The surface covered by this binder was a stretch of β-strands and neighbouring loops, rich in aromatic side chains and dotted with charges. It belonged to a cyclophilin TM1367-like domain-containing protein from Thermoplasmata, and an 82-residue minibinder lay against it through its second and third helices.

Target sequence, possibly one domain of the protein: MNRIFVKCGMNKVYAKIVEKNPLTAESILKNLPLKGRAMQWGEEYYFYTDLEIKEENSQTEMEIGDIAYWPKGKAICIFLGETPIGEGKPKAISPVNLFAKLEDKIKIKIEIEEGEEIIIGMA

Starting binder: NVEKFDAEKIKAEVRRKAEFENKNKQLLEEAIYYFRQVLDYLADLREAGADAEELDKLSSFVKSQESKVFAELKEYRKRERQ

This is the structural model for those sequences.
């Protein structure tokens, strides 16, 4: 039902909203579209927002394709592979609120070239 | 007089430069991790009741520095694809 898109450069993929963190999901959906300059840490791609959403049913161990909100950094995070602290797995730097999952985890590779933005919007 | 070049010396210099650049890339990646840890810490201080206005200014400063480091890191990643 609720689908969002994720776009970075020429790459666009879709994700479905999940209900583990319903207040977070509601806040995100009400504030779409969201965009920001893409940052990268390992194979986690993220951008900062002005959103202030409290920690909910948060977690640090993620799955490839997870999209989450990081309350302490106020960022949207997209986990496409291992992070430097994950020992081969996508581990968040600190607890994050999962709110969406990519429908095609393999197709998006966010190439962070000069000036790239990540855009998230309603599908 | 280019006929008197030293191929092994040239190879050694190329290797040394490549090793130096790889070390610099690694340091930049470690800096990104450090900045994210600082943002985490600043959020904890804010939750503990420290001055929110000052903490917001510090967070903005850290994000600015992170962005500069990441811009430099992108240049190293660009060269790896070549």

All structures and effects here came from computational prediction, and none was confirmed by experiment. Each round applied substitutions to the reference, the best design so far.

Round 1 made L39F and D40H in helix 2. Leu39 had rested on target Tyr48 and Trp70, while Asp40 formed a salt bridge with target Lys72 and a hydrogen bond with Ser94. The pair was predicted to impair binding severely, leaving no reliable pose. Added bulk or lost charge pairing could have been responsible.

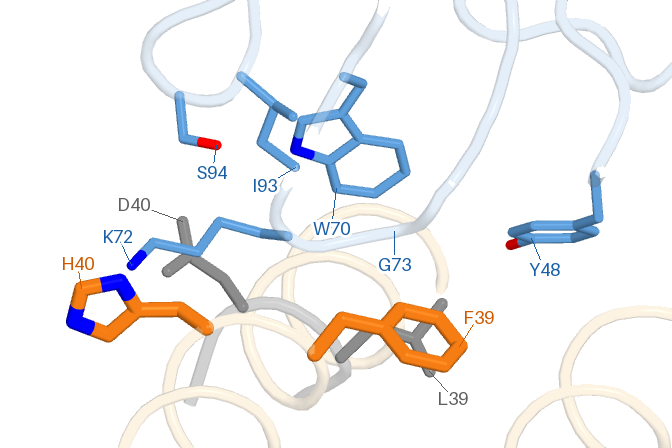
L39F and D40H beside target Tyr48, Trp70, Lys72 and Ser94, with old side chains gray, new ones orange and target residues blue. Here and below, any dashes link polar atoms that lie close in one sampled model; the description keeps to bonds found in a majority of the models.

Round 2 combined Y33A, R36Q and F70Q. Tyr33 had touched target Trp41, Ile85 and Ile93; Arg36 lay among the target's aromatics and paired with its Glu44; Phe70, in helix 3, covered target Met39 and Gln40. Predicted binding was greatly impaired, and the binder could not be placed confidently, probably because it lost both packing and a charge pair.

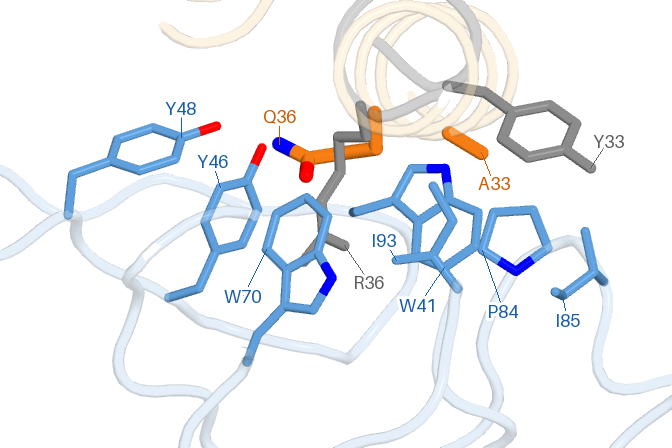
R36Q and Y33A, overlaid on the reference pose, near target Trp41, Tyr46 and Ile93.

Round 3 introduced D40H, A43T and D44P at three positions contacting target Lys72, both aspartates through salt bridges. A large impairment of binding was predicted, with no dependable complex. Removing the acids plausibly left the lysine unpaired, and proline may have disrupted helix 2.

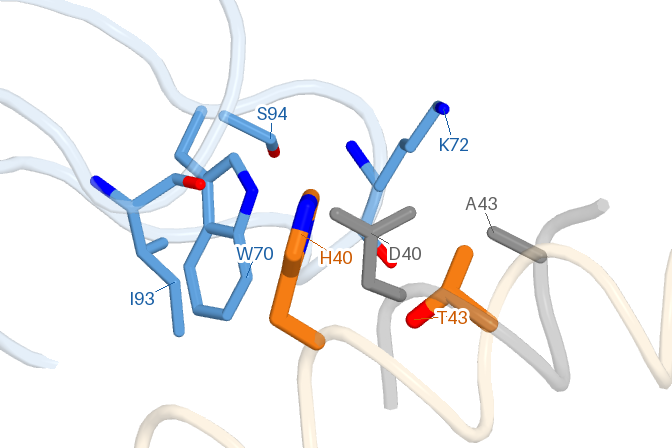
D40H and A43T, overlaid on the reference pose, near target Lys72 and Ser94.

In round 4, A43I, K74R and R77D replaced an alanine against target Lys72, a lysine grazing target Glu113, and an arginine hydrogen-bonded to target Gln40. They were predicted to impair binding sharply. The pose became uncertain; isoleucine may have crowded its site, or aspartate faced nearby target acids.

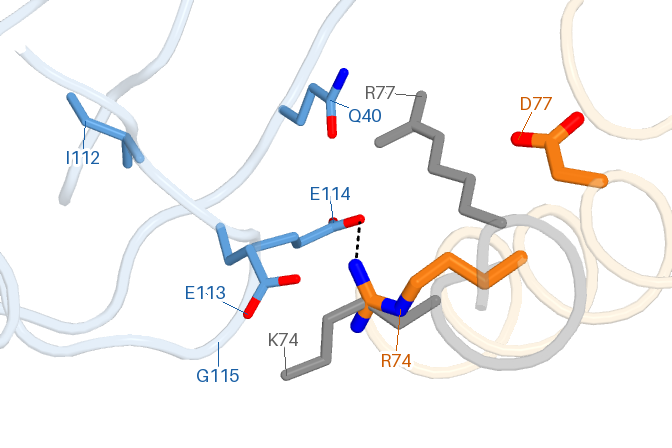
K74R and R77D near target Gln40, Glu113 and Glu114.

Round 5 tried S67A, K78L and R81Y in helix 3. Ser67 had brushed target Arg37 and Met39, Lys78 had no steady partner, and Arg81 paired with target Glu113. The set was predicted to impair binding. Ala67 still brushed Met39, but Leu78 and Tyr81 held no lasting contact, suggesting that the lost salt bridge mattered.

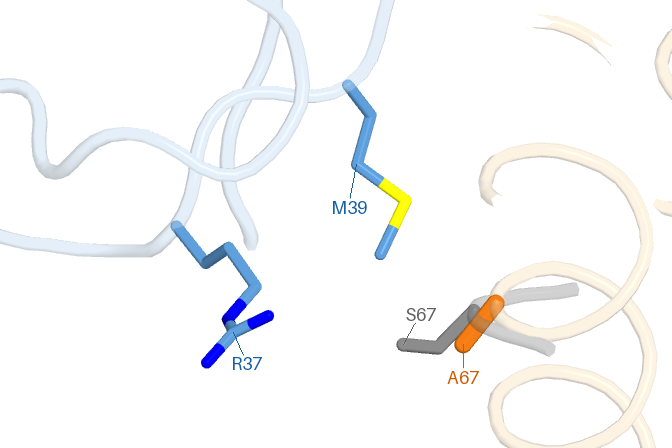
S67A beside target Arg37 and Met39.

Round 6 paired Y33V with K63F. Tyr33 had leaned on target Trp41 and two isoleucines, while Lys63 lay on target Tyr48 and hydrogen-bonded to the backbone of target Gly73. Modelled binding was badly impaired, and no trustworthy pose emerged. Valine may have been too short, or phenylalanine too bulky.

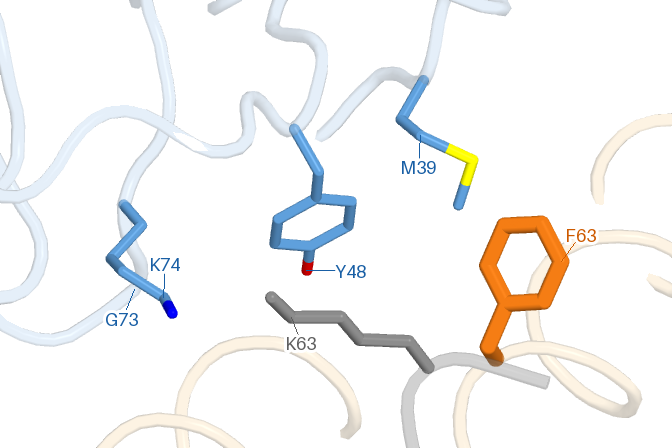
K63F, overlaid on the reference pose, near target Tyr48 and Gly73.

Round 7 brought Y33L, E66F and F70W. Glu66 had hydrogen-bonded to target Tyr46 and Tyr48, Tyr33 met target Trp41, and Phe70 met target Met39. The prediction was a severe impairment of binding, without a settled placement. Phenylalanine cannot replace those hydrogen bonds, although any of the substitutions could have contributed.

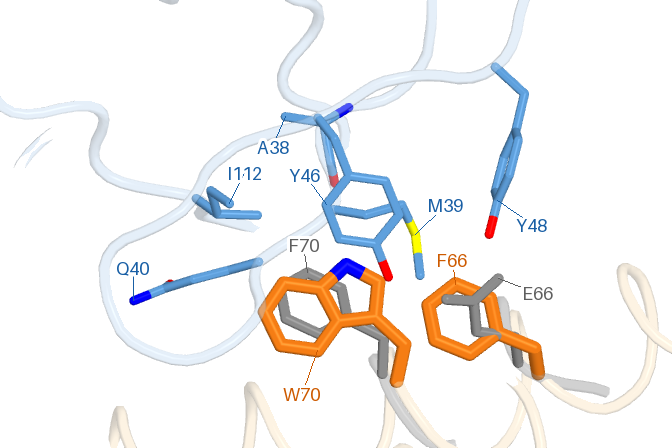
E66F and F70W, overlaid on the reference pose, near target Met39, Tyr46 and Tyr48.

Round 8 made E19D, in a loop, with Q65N and F70L in helix 3. Only Phe70 had steady contacts, with target Met39 and Gln40. These substitutions were predicted to improve binding, and all three entered the reference. Leu70 met target Met39 and Glu114, and binder Lys74 gained a hydrogen bond to the Glu114 backbone, though some contacts elsewhere lapsed, including the bond to target Gly73. Leucine perhaps seated the helix better, but its effect was not isolated.

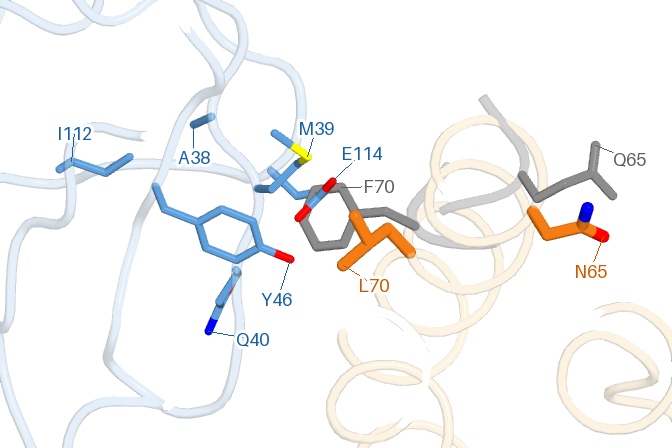
F70L and Q65N near target Met39, Gln40 and Glu114.

Round 9 applied R36A, D40T and L70F to the binder's salt bridges with target Glu44 and Lys72 and its leucine on target Met39. Predicted binding was heavily impaired. The binder shifted pose: Ala36 only grazed the target, Thr40 touched Lys72, and Phe70 moved to a patch around target Pro84. The salt bridges had probably helped fix its orientation.

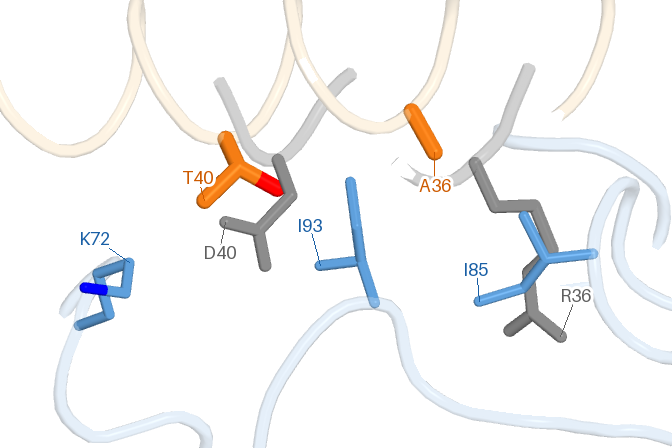
R36A and D40T near target Lys72, Ile85 and Ile93, with the old binder overlaid on the new pose.

Round 10 combined E29R, E66Q and L70I. Glu29 had shared a backbone hydrogen bond with target Trp41, Glu66 engaged the two target tyrosines, and Leu70 touched target Met39 and Glu114. Together they were predicted to impair binding greatly, with no credible pose. Altered charges or isoleucine's branching near the helix backbone might explain this.

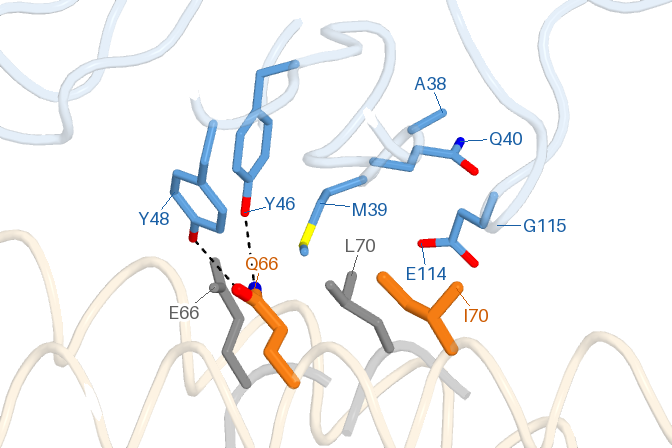
E66Q and L70I near target Met39, Tyr46 and Tyr48.

Round 11 tested R36I, Q37V and R77T. Arg36 had reached across the target's aromatics to Glu44, Gln37 skimmed target Ile93, and Arg77 rested on target Gln40. A large impairment of binding was computed. Ile36 kept target Trp41, Trp70 and Ile93 but lost Tyr46 and Glu44; Val37 settled on Ile93, and Thr77 lost contact. Nonpolar packing apparently could not replace what the arginines supplied.

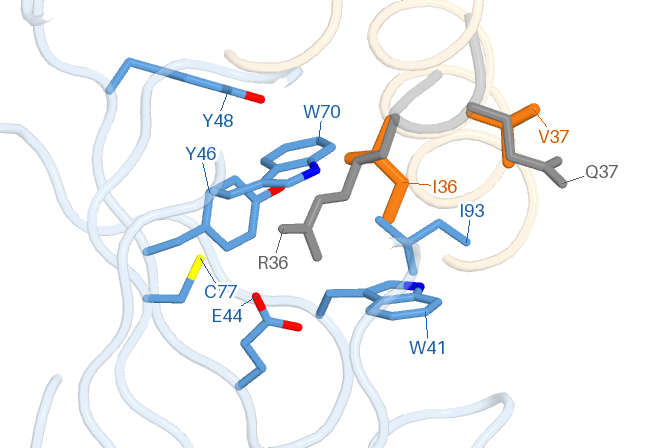
R36I and Q37V near target Trp41, Glu44, Trp70 and Ile93.

Round 12 made K63I and S67E, where Lys63 had lain on target Tyr48 and Ser67 had no steady partner. This was predicted to impair binding. Ile63 kept Tyr48 and Glu67 met target Met39, but binder Lys74 lost its hydrogen bond to target Glu114. The larger glutamate may have nudged helix 3.

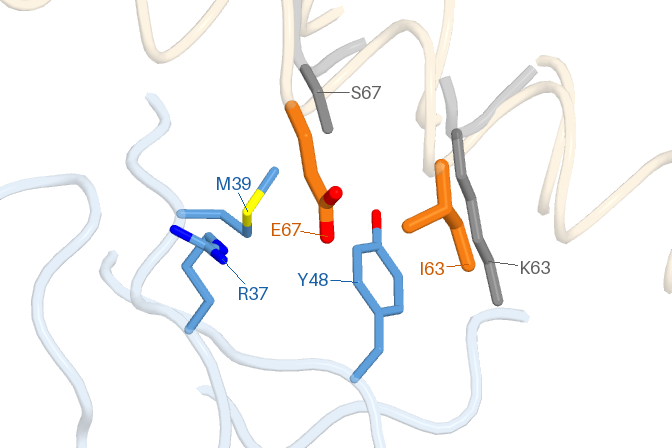
S67E and K63I beside target Arg37, Met39 and Tyr48.

In round 13, Y33D and R77K replaced the tyrosine on target Trp41, Ile85 and Ile93 and the arginine on target Gln40. Modelled binding was severely impaired, and the docking became unreliable. Placing a carboxylate against that nonpolar patch was the likelier cause.

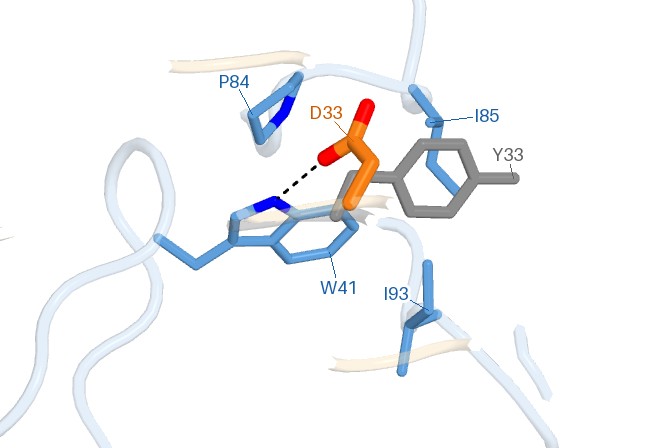
Y33D beside target Trp41, Ile85 and Ile93.

Round 14 introduced Y33F, R36E and K74I. Tyr33 and Arg36 had shared target Trp41, and binder Lys74 engaged target Glu113 and Glu114. The trio was predicted to impair binding drastically. No convincing pose remained, plausibly because Glu36 would repel target Glu44, the arginine's former partner.

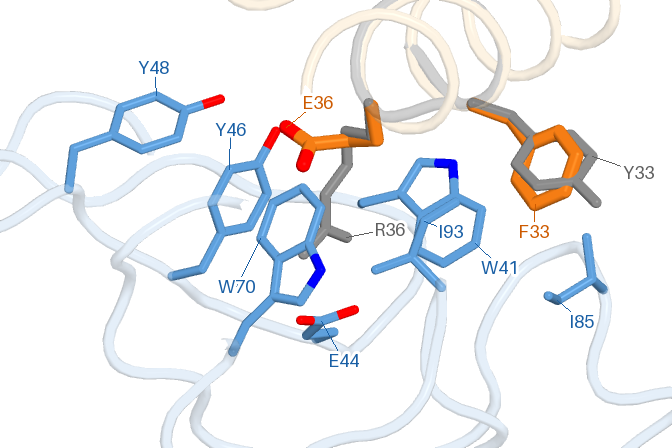
R36E and Y33F, overlaid on the reference pose, near target Trp41, Glu44 and Ile93.

Round 15 used Y33Q and E66W, replacing the ring on target Trp41 and the acid bonded to target Tyr46 and Tyr48. Predicted binding was greatly impaired, with the binder's position unresolved. Glutamine probably packed poorly, and tryptophan could not mimic a carboxylate.

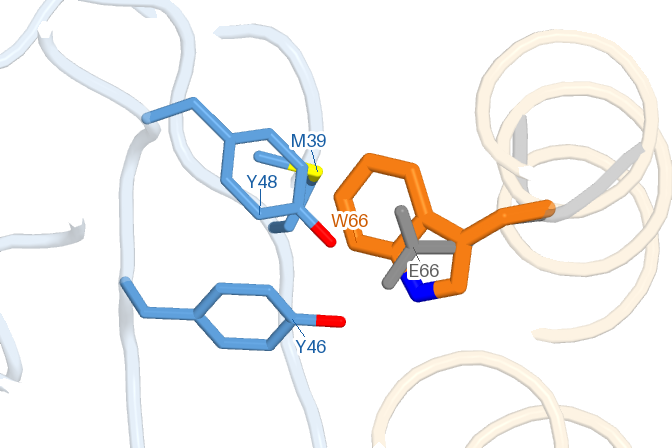
E66W, overlaid on the reference pose, near target Met39, Tyr46 and Tyr48.

Round 16 paired K63I with Y76R in helix 3. Lys63 had touched target Tyr48, while Tyr76 lacked steady contact. The pair was predicted to improve binding and joined the reference. Ile63 stayed on Tyr48, Arg76 found no partner, and Leu70 took over packing against target Gln40 from binder Arg77. Isoleucine may suit the aromatic ring, but K63I also featured in round 12, so its companion mattered; the contacts did not clearly explain the gain.

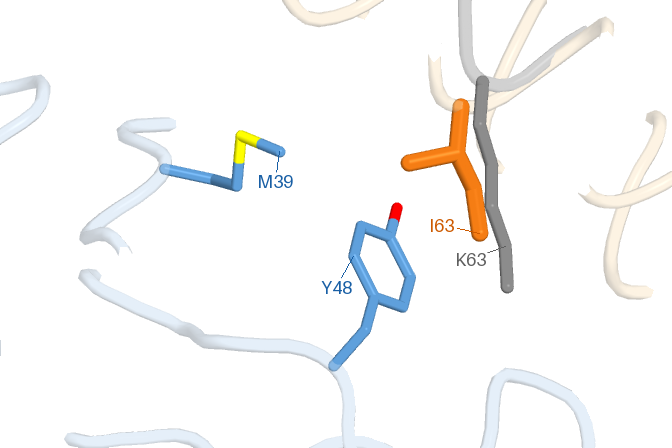
K63I beside target Met39 and Tyr48.

Round 17 made E30L in helix 2 with S60D and S67E in helix 3. Only Ser67 had even brushed the target, at Met39. A severe impairment of binding was predicted. Glu67 pressed on Met39 and, despite gains elsewhere, binder Arg36, Leu70 and Lys74 lost packing against target Trp41, Gln40 and Glu113, respectively. Together with round 12, this cast suspicion on Glu67.

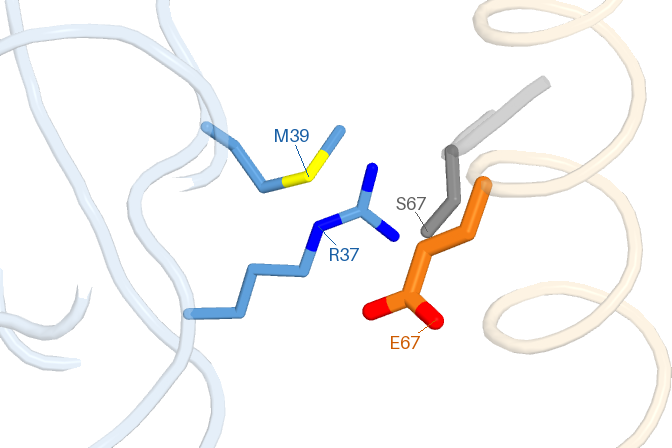
S67E beside target Arg37 and Met39.

Round 18 combined E3V, L27D and K74A. Glu3, in a loop, and Leu27, in helix 2, had no steady partners, whereas Lys74 paired with target Glu113 and bonded to the Glu114 backbone. Predicted binding was essentially unchanged, and the reference stood. Ala74 retained only packing against Glu114, suggesting that the lysine's polar contacts were dispensable or their loss was offset.

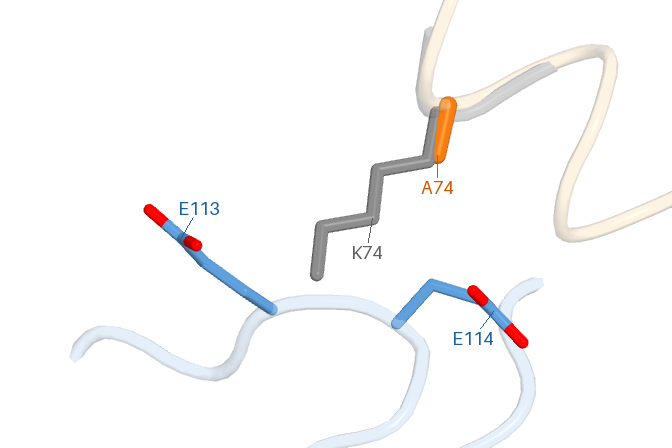
K74A beside target Glu113 and Glu114.

The best design came from round 16 and carried E19D, K63I, Q65N, F70L and Y76R. Its interface was modelled confidently, and these substitutions were predicted to improve binding greatly over the start.

Final binder: NVEKFDAEKIKAEVRRKADFENKNKQLLEEAIYYFRQVLDYLADLREAGADAEELDKLSSFVISNESKVLAELKERRKRERQ

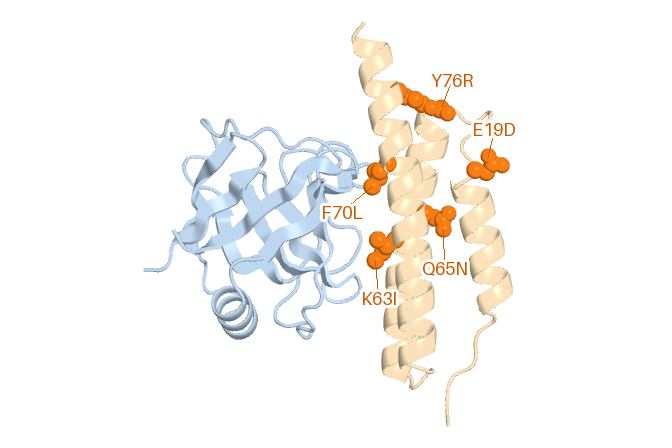
The final complex, with the target pale blue, the binder pale orange and side chains that differ from the start as orange spheres.

On binder helix 2, the predictions favored tyrosine at 33 against target Trp41, Ile85 and Ile93, and arginine at 36 to cross the target's aromatics and reach Glu44. They also favored keeping leucine at 39 on target Tyr48 and Trp70, with acids at 40 and 44 and a small residue at 43 around target Lys72.

On helix 3, they favored isoleucine at 63 on target Tyr48, glutamate at 66 to hydrogen-bond with target Tyr46 and Tyr48, leucine at 70 on target Met39, and arginine at 77 beside target Gln40, while position 74 seemed more tolerant. Because substitutions always came in groups, each preference remained an inference. The predictions argued against losing the ring at binder position 33, removing the charges at 36, 40 or 66, and placing glutamate at 67.